Scientist: A histidine sits at the end of a strand in this site, on a universal stress protein family member from Bacillaceae. The binder is an antibody Fv.

Target: MFKRILLASDGSEHAAKATEKAVQLAQLTENSFIQVIYAVEGDSRLKSLSRDEERESRIHTTDEILKQGNVEYEITFMHGDAAKTVIQFANQNSFDLVVIGSRGLNPVKGMLLGSVSSKIAQQVTIPVLIVK

Starting design: VH: EVQLVESGGGLVQPGGSLRLSCAASGFKVRRYEMHWVRQAPGKGLEWVGLIYPIIGLSIYDPKFQDRATISADNSKNTAYLQMNSLRAEDTAVYYCARFFFSPFDYWGQGTLVTVSS VL: DIQMTQSPSSLSASVGDRVTITCRASRDIDNELNWYQQKPGKAPKVLIYYADNLEEGVPSRFSGSGSGTDYTLTISSLQPEDFATYYCLQYSSYPWTFGQGTKVEIK

The two are predicted to dock like this:
């Protein structure tokens, strides 16, 4: 039973699928909680609007899925090496499961896993669910 | 409505220690990166390090690694910078700042630390 | 460490002048660079983020440009309130590093 779930998201389609699966798993357990680590790297070309509008657009899909799932959650924002941060957080804290998408925003054609997901799967010491 | 207030600066003797506080309002510190930046009198800006308060992970400029500790108390909505083995060159105004998509959308007003005999 | 070389270290200019300040990184920083304005006794204030994006509320006379290792802040027509010290910051790699600063003084 997965009571404390760590979800990594970058706002990609794969992250959205991972978010949906994390919600479904959390709904199977009473008093479950999803901690989201949201990687905030973005496309510099889309900066003609206010910073607040852009921030909301980047997290909207992840937040919407979590709200509609009616689960307890919190989104924490981070910059920098997402794989290293998720690995350290999962290995140094009391989580039951890490949930990640198989790829990020810029998938490499022909690759089974993105570089972030591959590192997390290799180095996290608790169960990892990779959602395709 | 977002506000950062540093405190805990003052006069310290060489070799001493000091803990600076960064009290936040208008947001939860546990949801953001919190950074410390300092500026010696008449000098430029210098990045000290950061914390991810929710995960307790801190990253430092290597020159502070063995003397600085950045921490947070999420229940007090406050970040901290502990400096040990202080030297004259640590005399500076110390700022805390919030990262959200970009460094830094909010800064405190700074707290002065003076290291002198 | 990525070294940021900012130039000039100071300049004197008149109201209405075009001012250009440059930062050069020792390695490619992929536009992860901000520009700040700092007035005496105040905290720095973001002007430009991610190399060329104008921060909300910042006058349009400020603009950023560049890519790779070379970045520029331009003030198209200097105003009295623009006399300050300007800094760049790279946040591509830890430790994050500022340029040395450029003091813009009234002529």
């Amino acid at each position: 039973m997965f009571k404390r779930i760590l979800l990594a998201s970058d706002g990609s389609e794969h992250a959205a699928k991972a978010t949906e699966k994390a919600v479904q798993l959390a709904q199977l357990t009473e008093n479950s909680f999803i901690q989201v680590i949201y990687a905030v790297e973005g496309d510099s070309r889309l900066k003609s609007l206010s910073r607040d509008e852009e921030r909301e657009s980047r997290i909207h899909t992840t937040d919407e899925i979590l709200k509609q799932g009616n689960v307890e959650y919190e989104i924490t924002f981070m910059h920098g090496d997402a794989a290293k941060t998720v690995i350290q957080f999962a290995n140094q804290n009391s989580f039951d499961l890490v949930v990640i998408g198989s790829r990020g925003l810029n998938p490499v054609k022909g690759m089974l896993l993105g570089s972030v997901s591959s590192k997390i799967a290799q180095q996290v010491t608790i169960p990892v669910l990779i959602v395709k | 409505e977002v506000q950062l207030v540093e405190s805990g600066g003052g006069l310290v003797q060489p070799g001493g220690s000091l803990r600076l506080s960064c009290a936040a309002s208008g947001f939860k510190v546990r949801r953001y990166e919190m950074h410390w930046v300092r500026q010696a009198p008449g000098k430029g800006l210098e990045w000290v390090g950061l914390i991810y308060p929710i995960i307790g992970l801190s990253i430092y400029d290597p020159k502070f690694q063995d003397r600085a500790t950045i921490s947070a108390d999420n229940s007090k909505n406050t970040a901290y910078l502990q400096m040990n083995s202080l030297r004259a060159e640590d005399t500076a105004v110390y700022y805390c700042a919030r990262f959200f998509f970009s460094p830094f959308d909010y800064w405190g007003q700074g707290t002065l630390v003076t290291v002198s005999s | 460490d990525i070294q940021m070389t900012q130039s000039p270290s100071s300049l004197s200019a008149s109201v209405g002048d075009r001012v250009t300040i440059t930062c050069r990184a020792s390695r490619d920083i992929d536009n992860e660079l901000n520009w700040y304005q700092q007035k005496p006794g105040k905290a720095p204030k973001v002007l430009i983020y991610y190399a060329d994006n104008l921060e909300e509320g910042v006058p349009s006379r400020f603009s950023g440009s560049g890519s790779g290792t070379d970045y520029t802040l331009t003030i198209s027509s200097l105003q009295p309130e623009d006399f300050a010290t300007y800094y760049c910051l790279q946040y591509s790699s830890y430790p994050w590093t500022f340029g040395q600063g450029t003091k813009v003084e009234i002529k």

Colleague: All structures here are computed, and designs are judged by predicted interface scores, not measured affinities. Numbering runs sequentially along each chain. HC and LC mark the binder's heavy and light chains; unprefixed residues belong to the target. Each variant builds on the best design so far, the template.

Scientist: HC I55 rests against F89. What does HC I55E do?

Colleague: Predicted binding is far weaker, and no reliable pose emerges. A carboxylate probably suits this aromatic surface poorly.

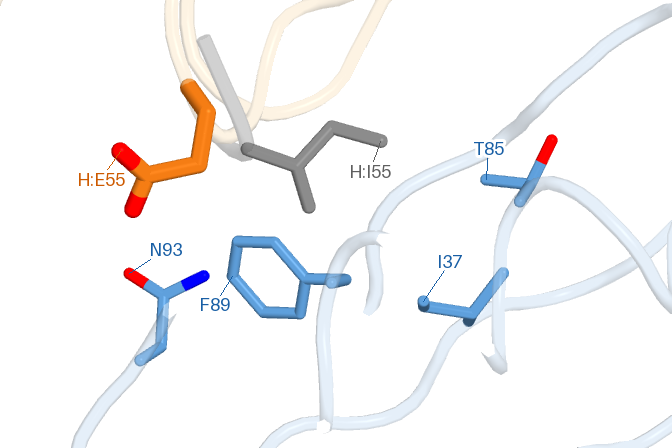
HC I55E with target T85 and F89, showing the old side chain in gray, the new in orange and target residues in blue. The close-ups each come from a single predicted structure, whose polar contacts are dashed; the discussion ignores those that don't recur across predictions.

Scientist: HC F101 lies against V40, R55 and R58. And HC F101Q?

Colleague: Predicted binding is greatly reduced. The binder cannot be placed with confidence, perhaps because an amide cannot replace the ring's broad nonpolar face.

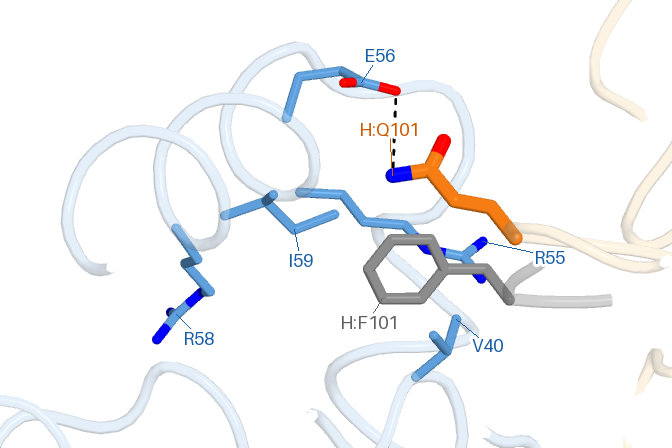
HC F101Q with target V40, R55 and R58.

Scientist: HC Y52 touches M78 and hydrogen-bonds to the H79 backbone. What about HC Y52N + HC I55Y, which also alters the F89 contact?

Colleague: It is inferior by the score. HC Y55 still meets F89, but HC N52 only grazes M78 and lacks the hydrogen bond. Either mutation could be responsible.

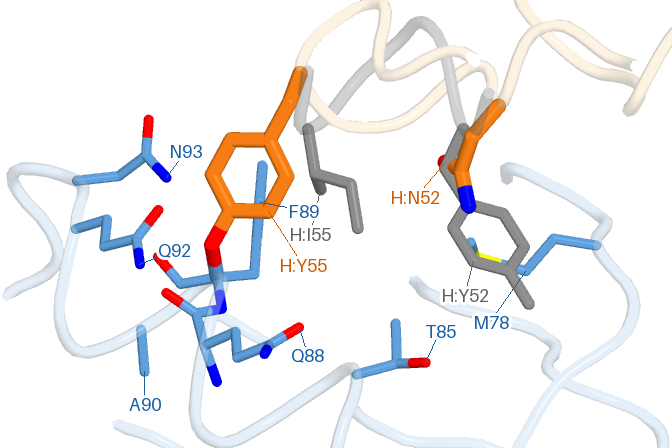
HC Y52N + HC I55Y with target M78 and F89.

Scientist: HC E33 contacts M78 and H79, bonding to the latter's backbone. How does HC E33F + HC I55V fare, with valine facing F89?

Colleague: Predicted binding is much weaker, with no trustworthy pose. Losing the glutamate's hydrogen bond may matter, though the mutations are not separated.

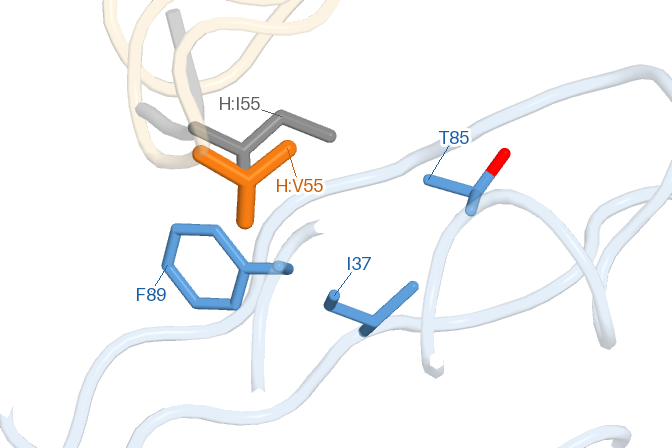
HC I55V, laid onto the earlier design's pose, with target T85 and F89.

Scientist: LC Y94 skims H79 and G80, while LC W96 leans on H79. What comes of LC Y94D + LC W96F?

Colleague: Predicted binding is much stronger, and this becomes the template. LC F96 keeps the packing, while LC D94 and HC E33 both hydrogen-bond to the H79 side chain. HC F100 gains a backbone bond to R55, and HC F101 reaches Y38. Together, the mutations seem to give the histidine better polar partners.

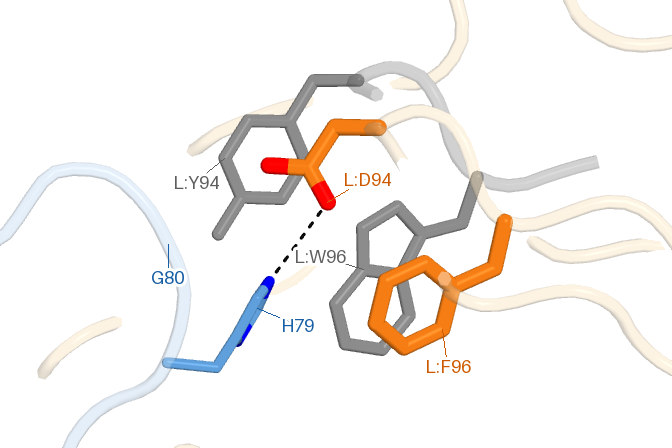
LC Y94D + LC W96F with target H79 and G80.

Scientist: Consider HC R31N + HC I54S + HC F99Y + LC D94Y. HC R31 touches E74 and bonds to the I75 and F77 backbones, HC I54 covers Q35, T76 and F89, and the other two meet H79.

Colleague: Predicted binding is reduced, and the pose shifts. HC N31 trades the I75 bond for one to E74, and HC Y99 stays on H79. HC S54 hardly reaches the target and LC Y94 loses the histidine bond, both plausible costs.

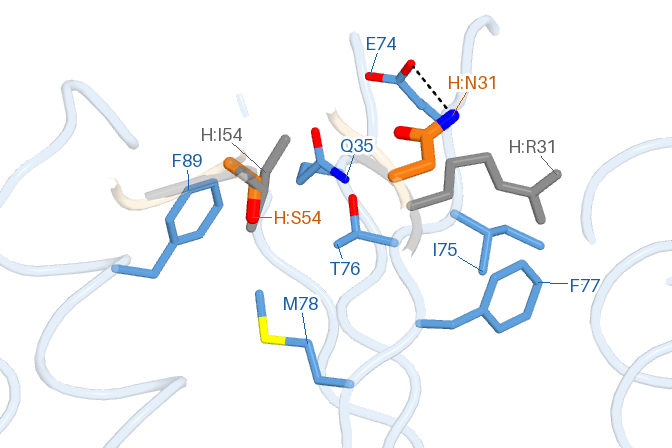
HC R31N + HC I54S with target E74, T76 and F89.

Scientist: LC Y49 sits against R51, and LC N53 now just brushes K47. What of LC Y49W + LC N53M?

Colleague: Predicted binding is essentially unchanged, so the template stays. LC W49 adds contact with E54, and LC M53 grazes K47 and L49, apparently to little net effect.

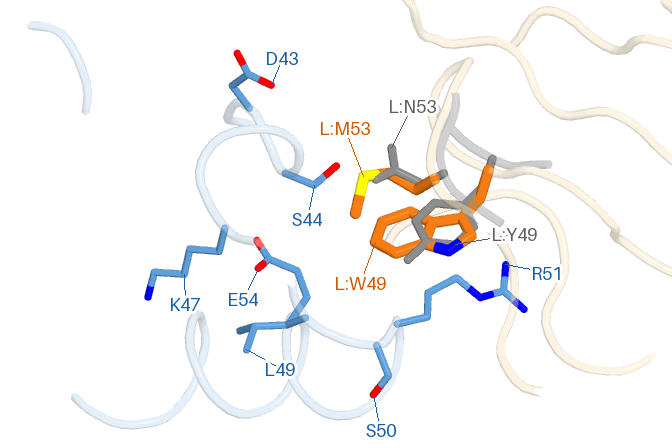
LC Y49W + LC N53M with target K47, R51 and E54.

Scientist: And HC Y52I alone, replacing the tyrosine on M78 and the H79 backbone?

Colleague: That variant is inferior by the score. Isoleucine keeps M78 but has no hydroxyl for the hydrogen bond, a likely cost. HC L57 also loses Q88, and HC F101 loses Y38.

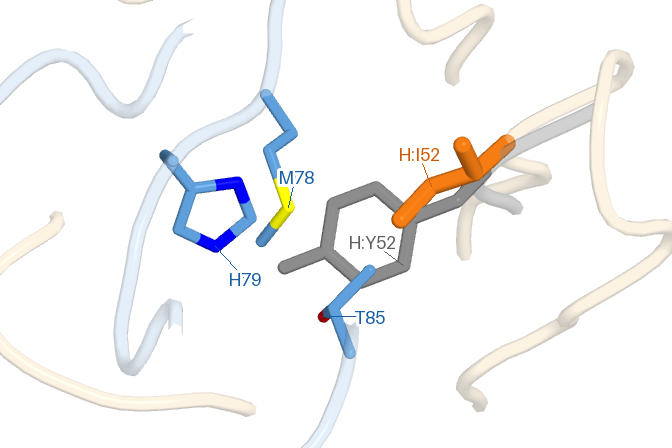
HC Y52I with target M78 and H79.

Scientist: In this template, HC F101 nestles among Y38, V40, R55, R58 and I59. What happens with HC F101N?

Colleague: Predicted binding is far weaker. A hydrogen bond to E54 replaces all that packing, suggesting that a small polar residue leaves the pocket unfilled.

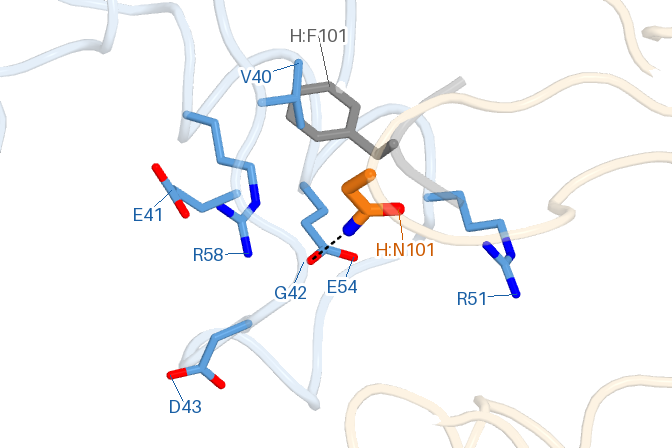
HC F101N with target V40, E54 and R58.

Scientist: Take HC K28R + HC I55W + LC Y49W + LC D52Y. In order, the old residues graze E74, cover T85 and F89, touch R51, and form a salt bridge with K47.

Colleague: Predicted binding is weaker. HC W55 spreads over M78, Q88 and F89 and bonds to Q92, but HC R28 and LC Y52 make no lasting contact. LC W49 moves to K47 and S48, and HC S102 releases R51. The lost salt bridge and R51 contacts may outweigh the gains.

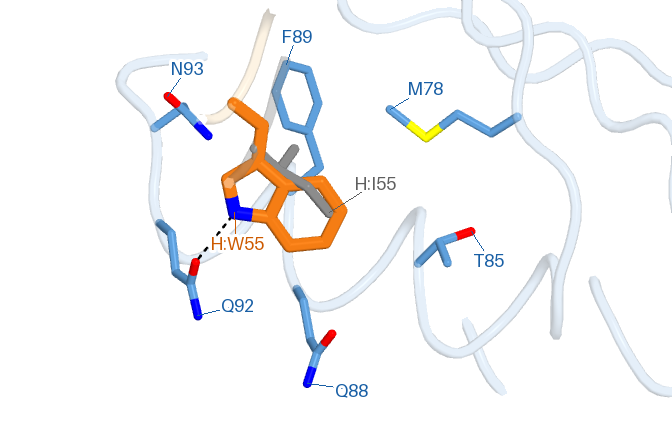
HC I55W with target M78, Q88, F89 and Q92.

Scientist: What about HC F101R + LC Y50W, replacing the pocket phenylalanine and a tyrosine lying along G42, D43 and S44?

Colleague: It is far inferior by the score. HC R101 retains only V40, and LC W50 has no stable contact. Arginine may be repelled by R55 and R58, although both mutations remove packing.

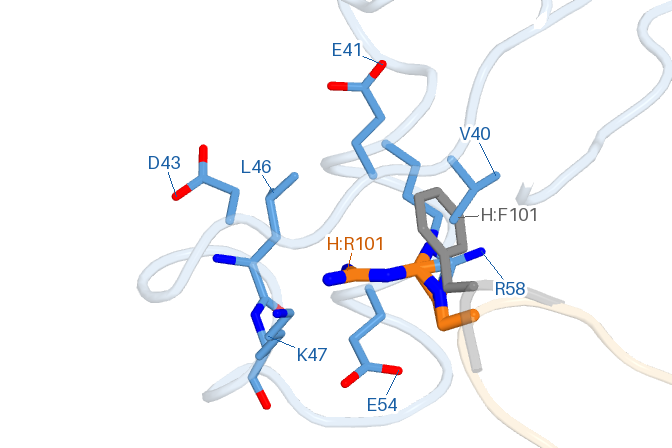
HC F101R with target V40, E54 and R58.

Scientist: LC D94 hydrogen-bonds to H79. How does LC D94T compare?

Colleague: Predicted binding is reduced. Threonine does not hold H79, HC E33 loses its bond to that side chain, and LC F96 loses its packing, though LC E32 picks up a bond to the histidine. The aspartate probably helps organize this cluster.

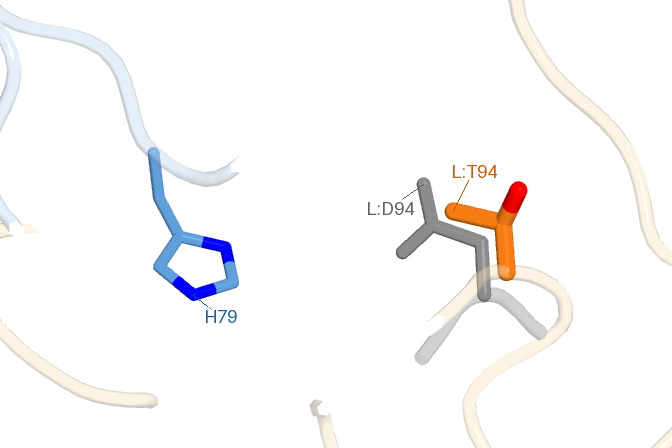
LC D94T with target H79.

Scientist: HC E33 touches M78 and bonds to both backbone and side chain of H79. And HC E33V?

Colleague: Predicted binding is sharply reduced, leaving no dependable pose. Valine's side chain, like phenylalanine's earlier, cannot accept hydrogen bonds, which this position appears to need.

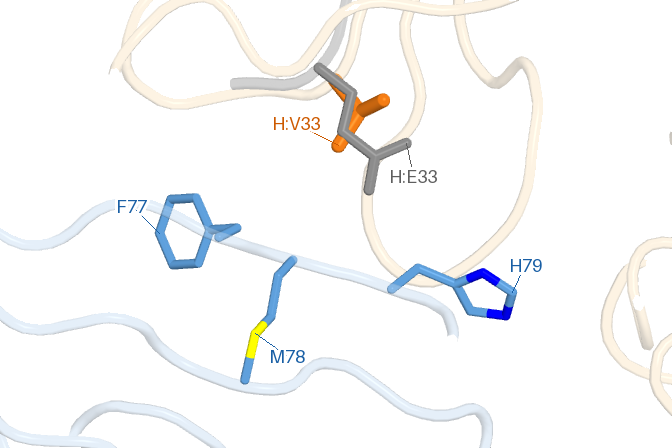
HC E33V with target M78 and H79.

Scientist: HC S102 hydrogen-bonds to R51. What does HC S102E bring?

Colleague: Predicted binding is improved, making this the template. The glutamate forms salt bridges with R51 and R55; its charge and longer reach likely suit these neighboring helix arginines.

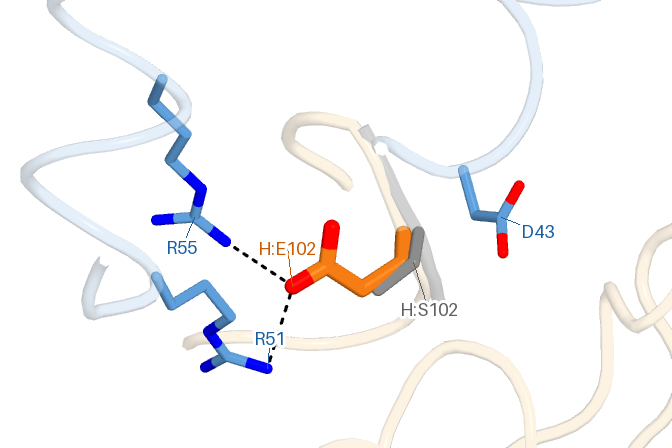
HC S102E with target R51 and R55.

Scientist: R51 also has LC Y49 against it and a salt bridge from LC E55. What about LC Y49L + LC E55S?

Colleague: Predicted binding is weaker. Leucine maintains the packing, but serine scarcely reaches R51, so the missing salt bridge is a plausible cause, though not an isolated one.

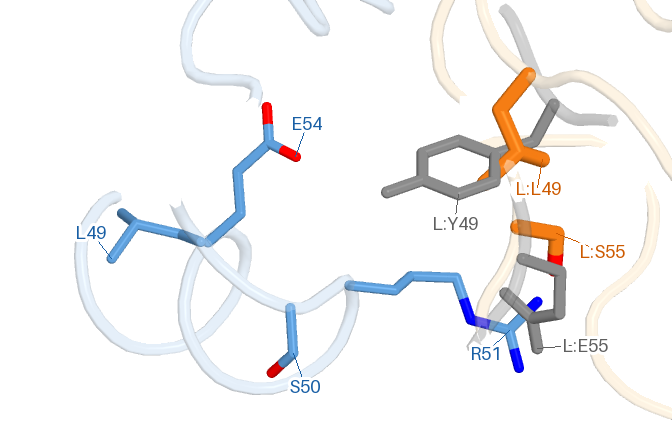
LC Y49L + LC E55S with target R51 and E54.

Scientist: Consider HC R30P + HC L50H + LC Y49W + LC F96P. HC R30 pairs with E74 and makes a backbone bond to T76, HC L50 grazes H79, and the LC rings meet R51 and H79, respectively.

Colleague: The variant is inferior by the score. HC H50 remains marginal and LC W49 adds E54, but the prolines give up the E74 salt bridge, the T76 bond and packing on H79. HC E102 also loses its bridge to R55. These losses probably share the blame.

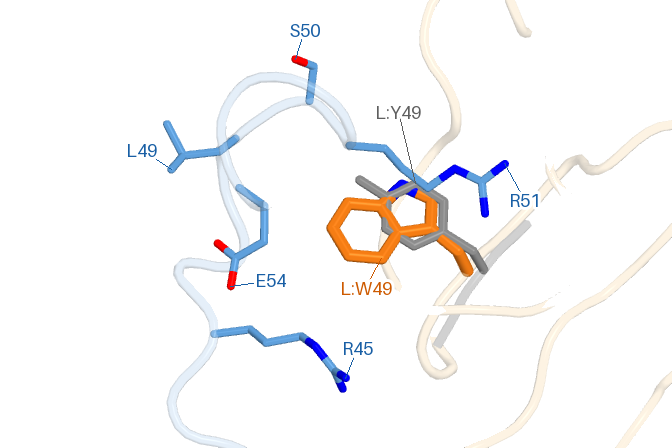
LC Y49W with target R51 and E54.

Scientist: And HC Y52I + HC I54V + HC I55V + LC S93D? The tyrosine meets M78 and the H79 backbone, the isoleucines together cover Q35, T76, M78, T85 and F89, and the serine has no regular partner.

Colleague: It is superior by the score and becomes the template. HC I52 touches M78, HC V54 meets T76 and F89, and HC V55 meets T85, Q88 and F89. LC D93 makes no persistent contact, while HC F101 gains F77. Since HC Y52I alone is inferior in an earlier template, its surroundings seem to matter, but the contacts do not clearly explain the gain.

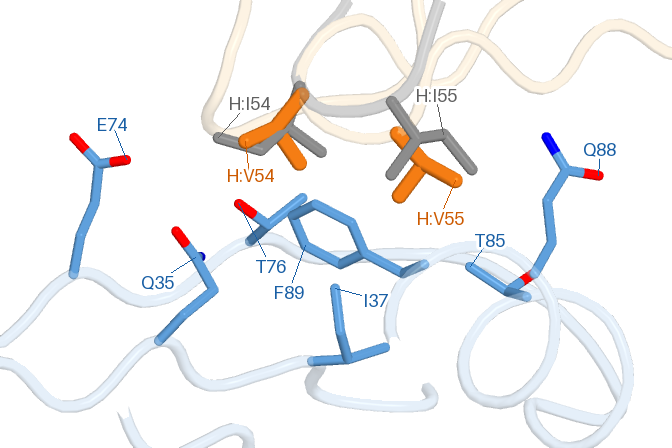
HC I54V + HC I55V with target T76, T85, Q88 and F89.

Scientist: Which design is best overall?

Colleague: That one, with predicted binding far stronger than at the start. It carries HC Y52I + HC I54V + HC I55V + HC S102E + LC S93D + LC Y94D + LC W96F.

Final design: VH: EVQLVESGGGLVQPGGSLRLSCAASGFKVRRYEMHWVRQAPGKGLEWVGLIIPVVGLSIYDPKFQDRATISADNSKNTAYLQMNSLRAEDTAVYYCARFFFEPFDYWGQGTLVTVSS VL: DIQMTQSPSSLSASVGDRVTITCRASRDIDNELNWYQQKPGKAPKVLIYYADNLEEGVPSRFSGSGSGTDYTLTISSLQPEDFATYYCLQYSDDPFTFGQGTKVEIK

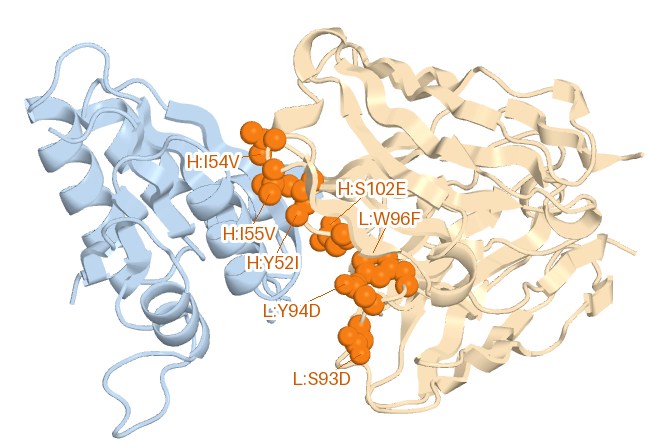
The final complex, with the target pale blue, the binder pale orange and side chains that differ from the start as orange spheres.

Scientist: So what does this target want from a binder?

Colleague: The predictions favor surrounding H79 with carboxylates, HC E33 and LC D94, and aromatic rings, HC F99 and LC F96. They favor phenylalanine at HC 101, in the pocket by V40, R55, R58 and I59, and acidic partners for the helix arginines: HC E102 for R51 and R55, and LC E55 for R51. HC R30 and HC R31 hold the strand from E74 to F77, while compact nonpolar residues at HC 52, 54 and 55 work as a set over M78 and F89.

They disfavor polar or charged replacements at HC 101, nonpolar ones at HC 33, and glutamate at HC 55. Large aromatics at HC 55 and prolines at HC 30 and LC 96 also warrant caution, though they appear only alongside other mutations.